The site on this target, an ATPase AAA-type core domain-containing protein, mixes exposed leucines and an isoleucine on helices with acidic and polar groups on and around the adjoining loops. A binder has to cover the hydrocarbon without leaving those groups stripped of water and unpartnered.

Target sequence: MAEPIHDKIKRSLQAAEGLYHRLVLLVGETGSGKTGVLRDIAEEFGSSVVNVNLALSGELLELTAKQRSLRLPGILDQIADQAQAPVVMDNLEILFDKDLQQDPLRLLQSISRNRAVVASWNGIMNSGRLLYAETGHPEYRSYDSVDALIVGMDGTATVDSAKNNREAGQA

Starting 72-residue minibinder: MSKKDVEKAIEGAKVFLEEGKSYKGPPPPGYTKEIVKEHLKLLKDYKKNGPKSKNPEYISVIAYMKLFKLLK

Predicted starting complex, target first:
């Protein structure tokens, strides 16, 4: 029987406890159901879903363009600090806005050093590459090597292909 | 946040719901009609009941629309 997506996320969060970047990405295209899955995860862990588009926009509005680019990483880290771990993030499109001059994957990796993070990703995994948006979109991004655990809305998961995670250590 | 800013945001949201794209360009991936309908409800409530309100939610919605160039 196929494992539910949210159970794959829970196993991925467990596996991430031993990693440098405690980051789980829920990857799927718009309309694939990511928000519902993330809401269920947040409820199970007693946290709430952070709407990154809105949380950052409220903090960035009064800043100049230079201040937005400079301060965005710290502001995102503060937002994560105010949430309960695992920090569940959805609606991340603002991170990809080219005027902000950020690398969204690196931002997520950076904040995941201090606590577990589960974030939605509007895109796909294609031949080992993590893609955001579609070719031709101004904010299209492609990453070859991703230091994060991936759970796809298609049922794929990094932890399913990793043979030697020591989840059952003799505890 | 001015009354004109709220009215522009409402108009921008309505244009998006009718055309599926922003007032000034392509929408961000994942900016869906469902999200815009929720934003429109908040903006209309703010216009009707609370121009002096400091409710962060609709302030954040207007900020988001400005940063994503969804206002004129």

The binder meets the site with a proline-rich loop around position 29 and with its third helix, which carries positions 60 to 68. Each variant is made from the template, the best design so far, and compared with it. All structures and binding changes here are computational predictions, not experimental observations.

## Variant 1

Tyr64Val + Leu67Asp + Phe68His changes three residues on helix 3. Tyr64 hydrogen-bonds to target Asn53 and touches Leu54, Leu67 rests on target Ser57 and Arg68, and Phe68 covers target Glu93 and Ile94.

The variant is inferior by the score, and no reliable bound arrangement emerges. Losing so much nonpolar surface at once may be the cause.

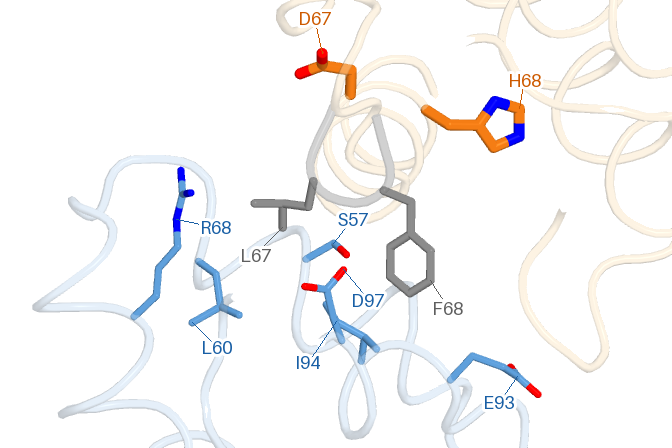
Leu67Asp and Phe68His, laid onto the template's pose near target Ser57, Arg68, Glu93 and Ile94, with old side chains gray, new ones orange and target residues blue. In every panel, a dashed line is a polar contact in that particular model; the text follows the consensus of the predictions, so the two can differ.

## Variant 2

In Pro29Val + Ser60Ala + Phe68Arg, the loop proline starts against target Tyr132, Ala133 and His137. Ser60 touches target Leu54, and Phe68 lies over target Glu93 and Ile94.

By the score this set is far superior, and it becomes the template. Val29 keeps the proline's partners, adds target Glu93 and Asn122, and hydrogen-bonds through its backbone to Glu139. Ala60 stays on Leu54. Binder Arg68 retains Ile94 and forms salt bridges with target Asp97 and Glu139.

Unlike proline, valine has a backbone NH to donate, and arginine offers both a hydrocarbon stem and a charge that complements the acids. Either could help, but the three mutations share the credit.

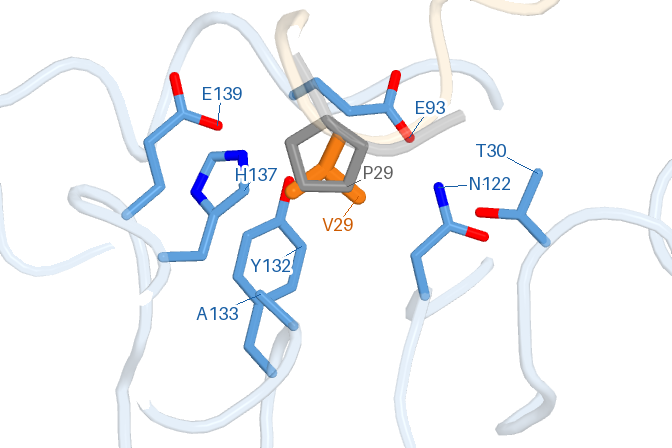
Pro29Val among target Glu93, Asn122, Tyr132, Ala133, His137 and Glu139.

## Variant 3

Ile35Gln + Ala63Leu alters a helix 2 residue that grazes target Asn91 and a helix 3 alanine seated on target Ser57 and Leu61.

The result is far inferior by the score. Gln35 remains marginal, while Leu63 keeps Leu61 but loses Ser57, and binder Val61 leaves target Leu54. The larger side chain may prop the helix away from the surface.

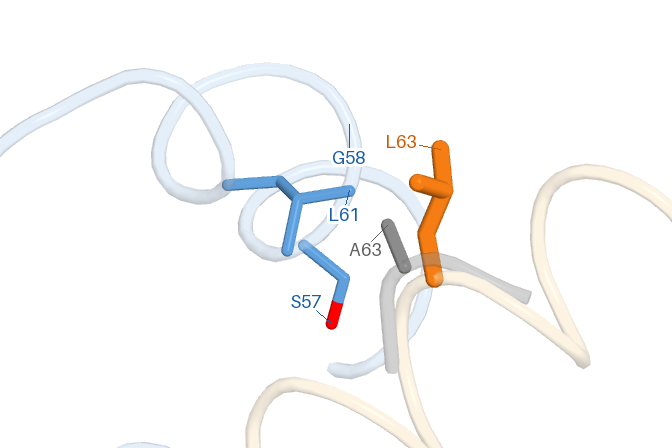
Ala63Leu beside target Ser57, Gly58 and Leu61.

## Variant 4

His39Tyr + Val61Ile involves two neighbors of target Leu54. His39, on helix 2, only brushes it, while Val61 packs against it.

This pair proves superior by the score and is carried forward. The contacts stay the same, so they do not explain the gain. Isoleucine's extra carbon may cover the leucine better, or tyrosine may steady the binder's fold.

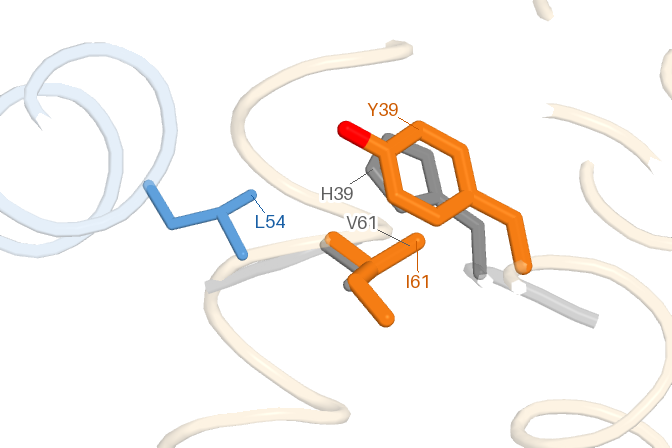
Val61Ile and His39Tyr around target Leu54.

## Variant 5

Pro27Gln + Pro28His + Arg68Asn spans the loop and helix 3. Pro27 makes a backbone hydrogen bond to target His137, Pro28 skims His137 and Glu139, and binder Arg68 pairs with target Asp97 and Glu139.

The score rates the variant far inferior, with its placement uncertain. Short, neutral asparagine cannot make the salt bridges, and the loop probably loosens without two prolines.

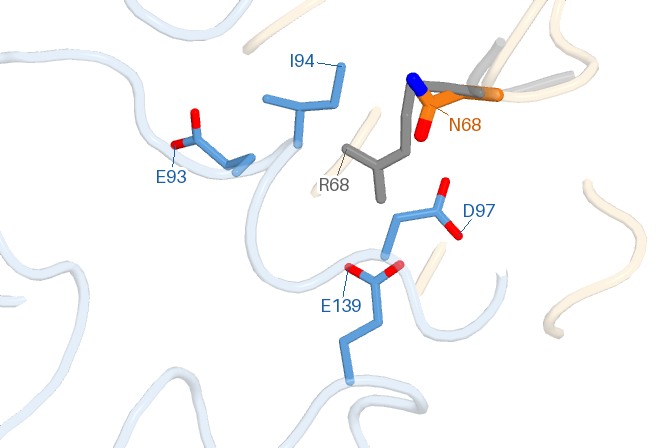
Arg68Asn near target Glu93, Ile94, Asp97 and Glu139.

## Variant 6

Ala60Ile + Leu67Arg replaces an alanine touching target Leu54 and a leucine lodged among target Ser57, Leu61 and Arg68.

The variant is far inferior by the score and has no dependable docked structure. Arginine at 67 would bring positive charge close to the target's own Arg68, and isoleucine, branched next to the backbone, may fit poorly at 60.

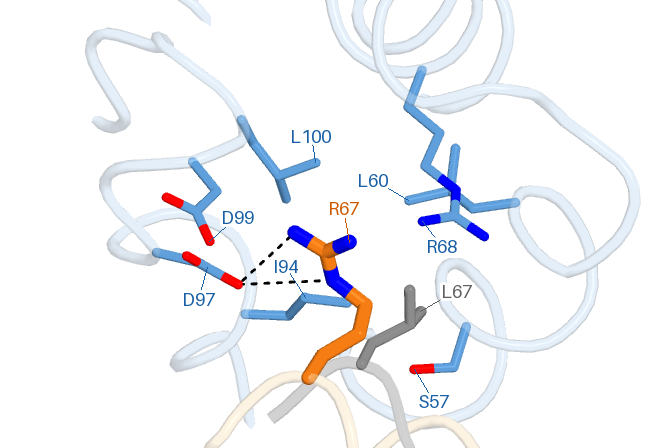
Leu67Arg with target Ser57, Leu60, Arg68, Ile94 and Asp97.

## Variant 7

Pro26Ile + Lys66Leu exchanges a loop proline resting on target Pro138 and a helix 3 lysine lying along target Leu61.

By the score, the pair is far inferior. Ile26 shifts to target His137, Leu66 hardly reaches Leu61, and binder Lys69 loses its salt bridge to target Asp99. Lysine's long, flexible stem may reach a surface that the shorter leucine cannot.

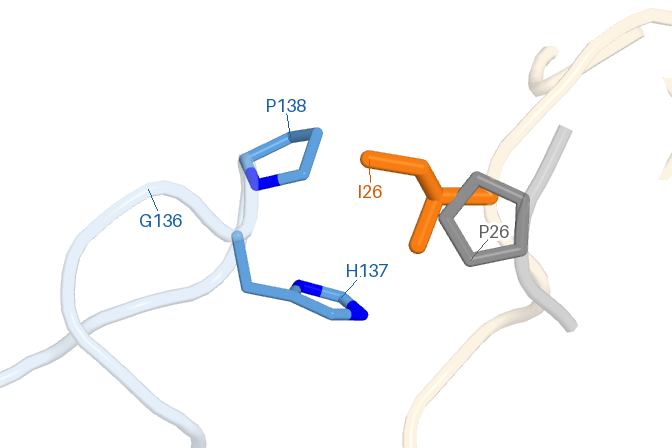
Pro26Ile next to target Gly136, His137 and Pro138.

## Variant 8

Ala60Val + Ile61Gln + Lys66Leu changes two residues that cover target Leu54, plus the lysine on target Leu61.

This combination comes out far inferior by the score, without a trustworthy pose. Glutamine would put a polar amide against a leucine, though branching at 60 or the missing lysine could matter as much.

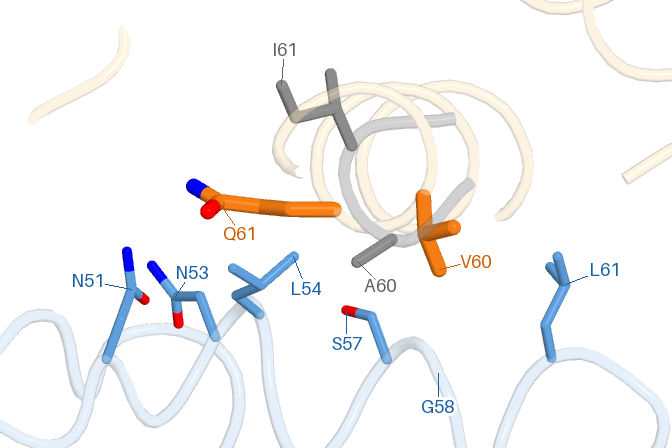
Ile61Gln and Ala60Val facing target Asn53, Leu54, Ser57 and Leu61.

## Variant 9

Pro26Ala + Ala63Gly + Leu67Val shrinks three side chains. Pro26 touches target Pro138, Ala63 and Leu67 share target Ser57 and Leu61, and Leu67 also meets target Arg68.

The score places it far below the template, an inferior design. Ala26 and Gly63 make only glancing contacts, and Val67 trades the leucine's partners for target Ile94. Packing is probably too sparse, and glycine also tends to destabilize helices.

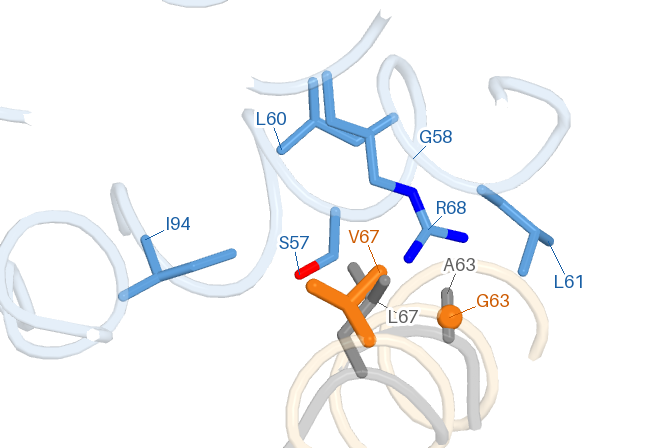
Leu67Val and Ala63Gly near target Ser57, Leu61, Arg68 and Ile94.

## Variant 10

Val29Lys + Ala63Pro + Arg68Phe affects the valine nestled by target Tyr132 and His137, the alanine on target Ser57 and Leu61, and the arginine bridging target Asp97 and Glu139.

The outcome is far inferior by the score, and the complex is poorly defined. Proline likely distorts helix 3, lysine may not fit the valine's niche, and phenylalanine cannot pair with acids.

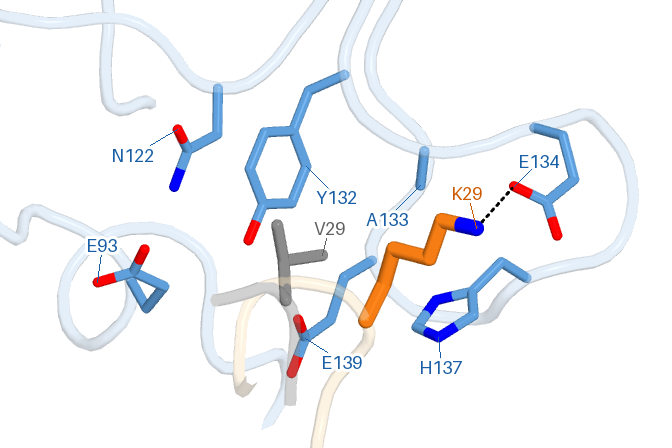
Val29Lys amid target Glu93, Asn122, Tyr132, His137 and Glu139.

## Variant 11

Gly30Ala + Leu67Tyr enlarges a loop glycine that skirts target Thr30 and Asn122, and the leucine on target Ser57, Leu61 and Arg68.

Judged by the score, it is far inferior. Tyr67 gives up Ser57 but adds target Leu60, Ile94 and a hydrogen bond to Asp97. Meanwhile binder Val29 loses target Glu93 and Asn122, and Ala63 loses Leu61. The added bulk seems to shift the binder, so new contacts come at the expense of established ones.

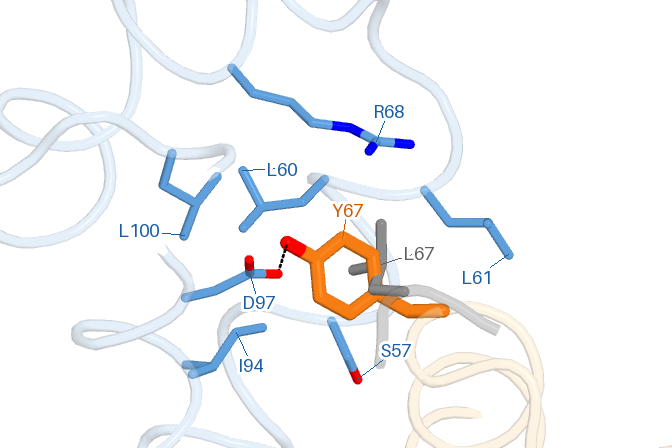
Leu67Tyr among target Leu60, Leu61, Arg68, Ile94 and Asp97.

## Variant 12

Pro27Ala + Ala60Lys replaces the proline whose backbone bonds to target His137 and the alanine on target Leu54.

The score is essentially unchanged, and the template is retained. Ala27 keeps the hydrogen bond, which needs no particular side chain. Lys60 still packs on Leu54, presumably through its stem with the charge in solvent, so position 60 can accept length.

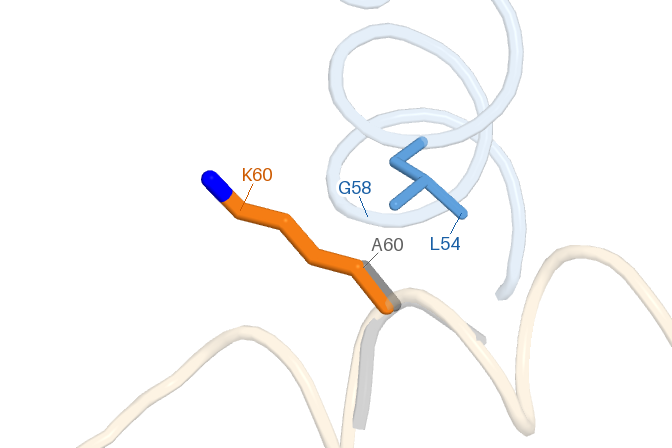
Ala60Lys beside target Leu54 and Gly58.

## Variant 13

Gly12Ala + Lys14Glu + Val15Glu lies on helix 1, where none of the three residues has a lasting contact with the target.

The variant is superior by the score and takes over as the template. The new residues also stay clear of the target, so contacts offer no explanation. Alanine and glutamate favor helices more than glycine and valine do, which may stabilize the fold.

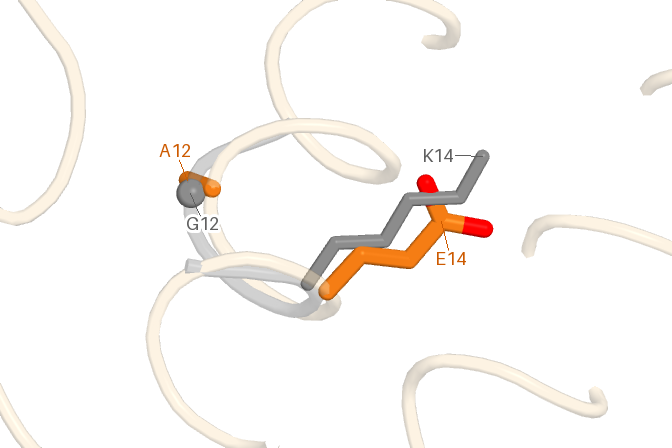
Gly12Ala and Lys14Glu, with no target residue near enough to draw.

## Variant 14

Pro27Ile + Val29Ile + Lys66Leu changes the proline bonded to target His137, the valine enclosed by target Glu93, Asn122, Tyr132, Ala133 and His137, and the lysine on target Leu61.

It is far inferior by the score, and no convincing complex forms. The niche at 29 may lack room for another carbon. However, every variant containing Lys66Leu has fared badly, so the loop need not be responsible.

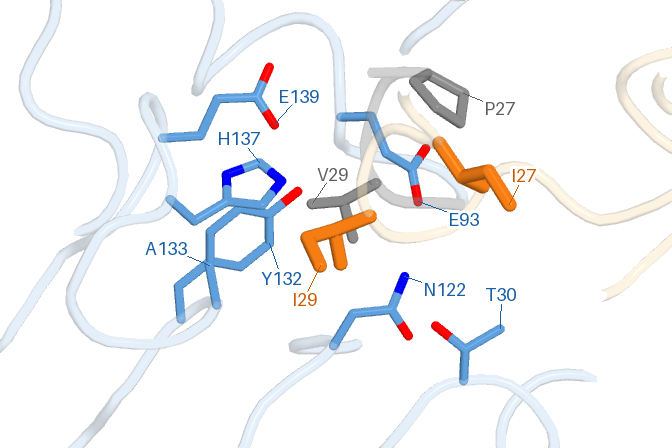
Val29Ile and Pro27Ile against target Glu93, Tyr132, His137 and Glu139.

## Variant 15

Gly30Gln + Arg68Asn alters the glycine near target Thr30 and Asn122 and the arginine that contacts target Ile94, Asp97 and Glu139.

Here the score is far inferior and the binder's position unresolved. As in variant 5, losing the salt bridges is a plausible cause, although the loop may also need glycine's flexibility.

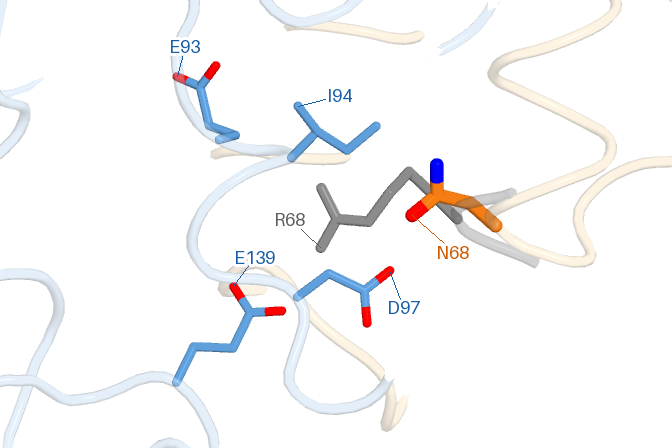
Arg68Asn opposite target Glu93, Ile94, Asp97 and Glu139.

## Variant 16

Met1Phe + Ile61Phe + Leu67Ala changes a terminal residue that brushes target Leu61, the isoleucine on target Leu54, and the leucine on target Ser57, Leu61 and Arg68.

These mutations together are far inferior by the score. All three new side chains touch the target only lightly, and binder Val29 loses His137 and its hydrogen bond to Glu139. Alanine probably underfills the space at 67, while a rigid ring may sit awkwardly at 61.

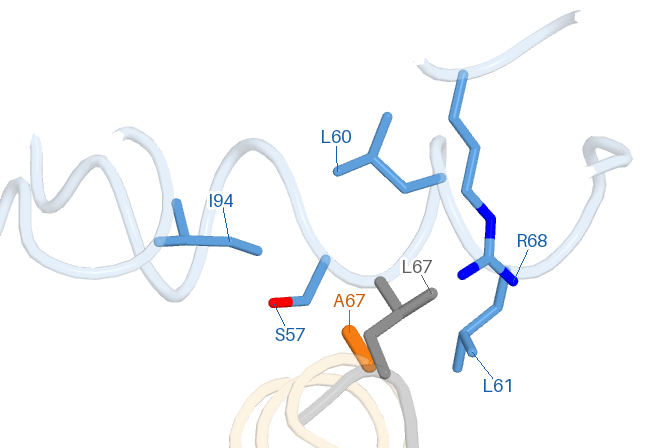
Leu67Ala near target Ser57, Leu60, Leu61, Arg68 and Ile94.

## Variant 17

Pro28Ser + Ala60Ser replaces a proline at the fringe of target His137 and Glu139 and the alanine on target Leu54.

By the score the variant is far inferior. Ser60 still touches Leu54 and Ser28 grazes His137, but binder Val29 no longer hydrogen-bonds to Glu139. Pro28 may hold the loop in shape for that bond, and a hydroxyl may suit Leu54 less than a methyl does.

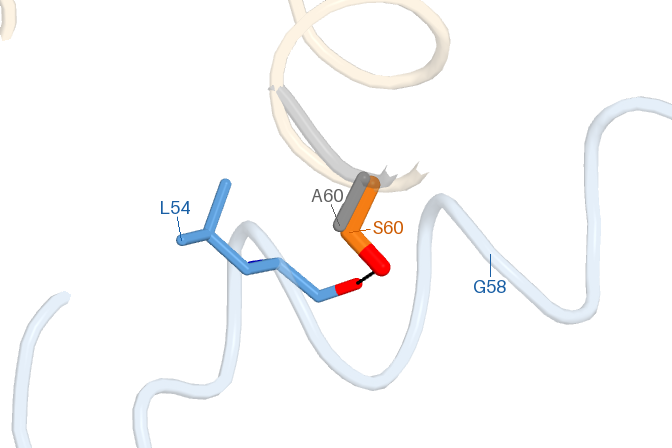
Ala60Ser alongside target Leu54 and Gly58.

## What the target wants

The best design overall is variant 13: MSKKDVEKAIEAAEEFLEEGKSYKGPPPVGYTKEIVKEYLKLLKDYKKNGPKSKNPEYIAIIAYMKLRKLLK

It carries Gly12Ala + Lys14Glu + Val15Glu + Pro29Val + His39Tyr + Ser60Ala + Val61Ile + Phe68Arg. It is far superior to the start by the score, and its interface is predicted with confidence.

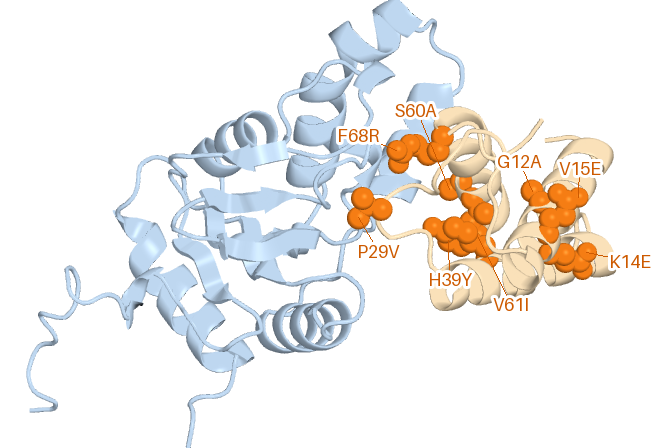
The final complex, with the target pale blue, the binder pale orange and side chains that differ from the start as orange spheres.

No mutation is tested alone, so each preference is an inference. In the loop, the predictions favor Pro26 on target Pro138, a backbone hydrogen bond from position 27 to His137, and a compact valine at 29 that packs by Tyr132 and bonds to Glu139. Pro28 and Gly30 appear worth keeping for shape.

On helix 3, they favor alanine at 60 (lysine is tolerated) and isoleucine at 61 over target Leu54. Small Ala63, long Lys66 and aliphatic Leu67 cover target Leu61, while Tyr64 spans target Asn53 and Ile94. The target's acids call for positive partners, with binder Arg68 pairing with Asp97 and Glu139, and Lys69 with Asp99. Helix-favoring residues away from the interface may also help.

The predictions argue against serine or beta-branched residues at 60, a polar or aromatic residue at 61, resizing 63, leucine at 66, replacing Leu67 and removing the charge at 68. Added bulk is suspect wherever it displaces existing contacts.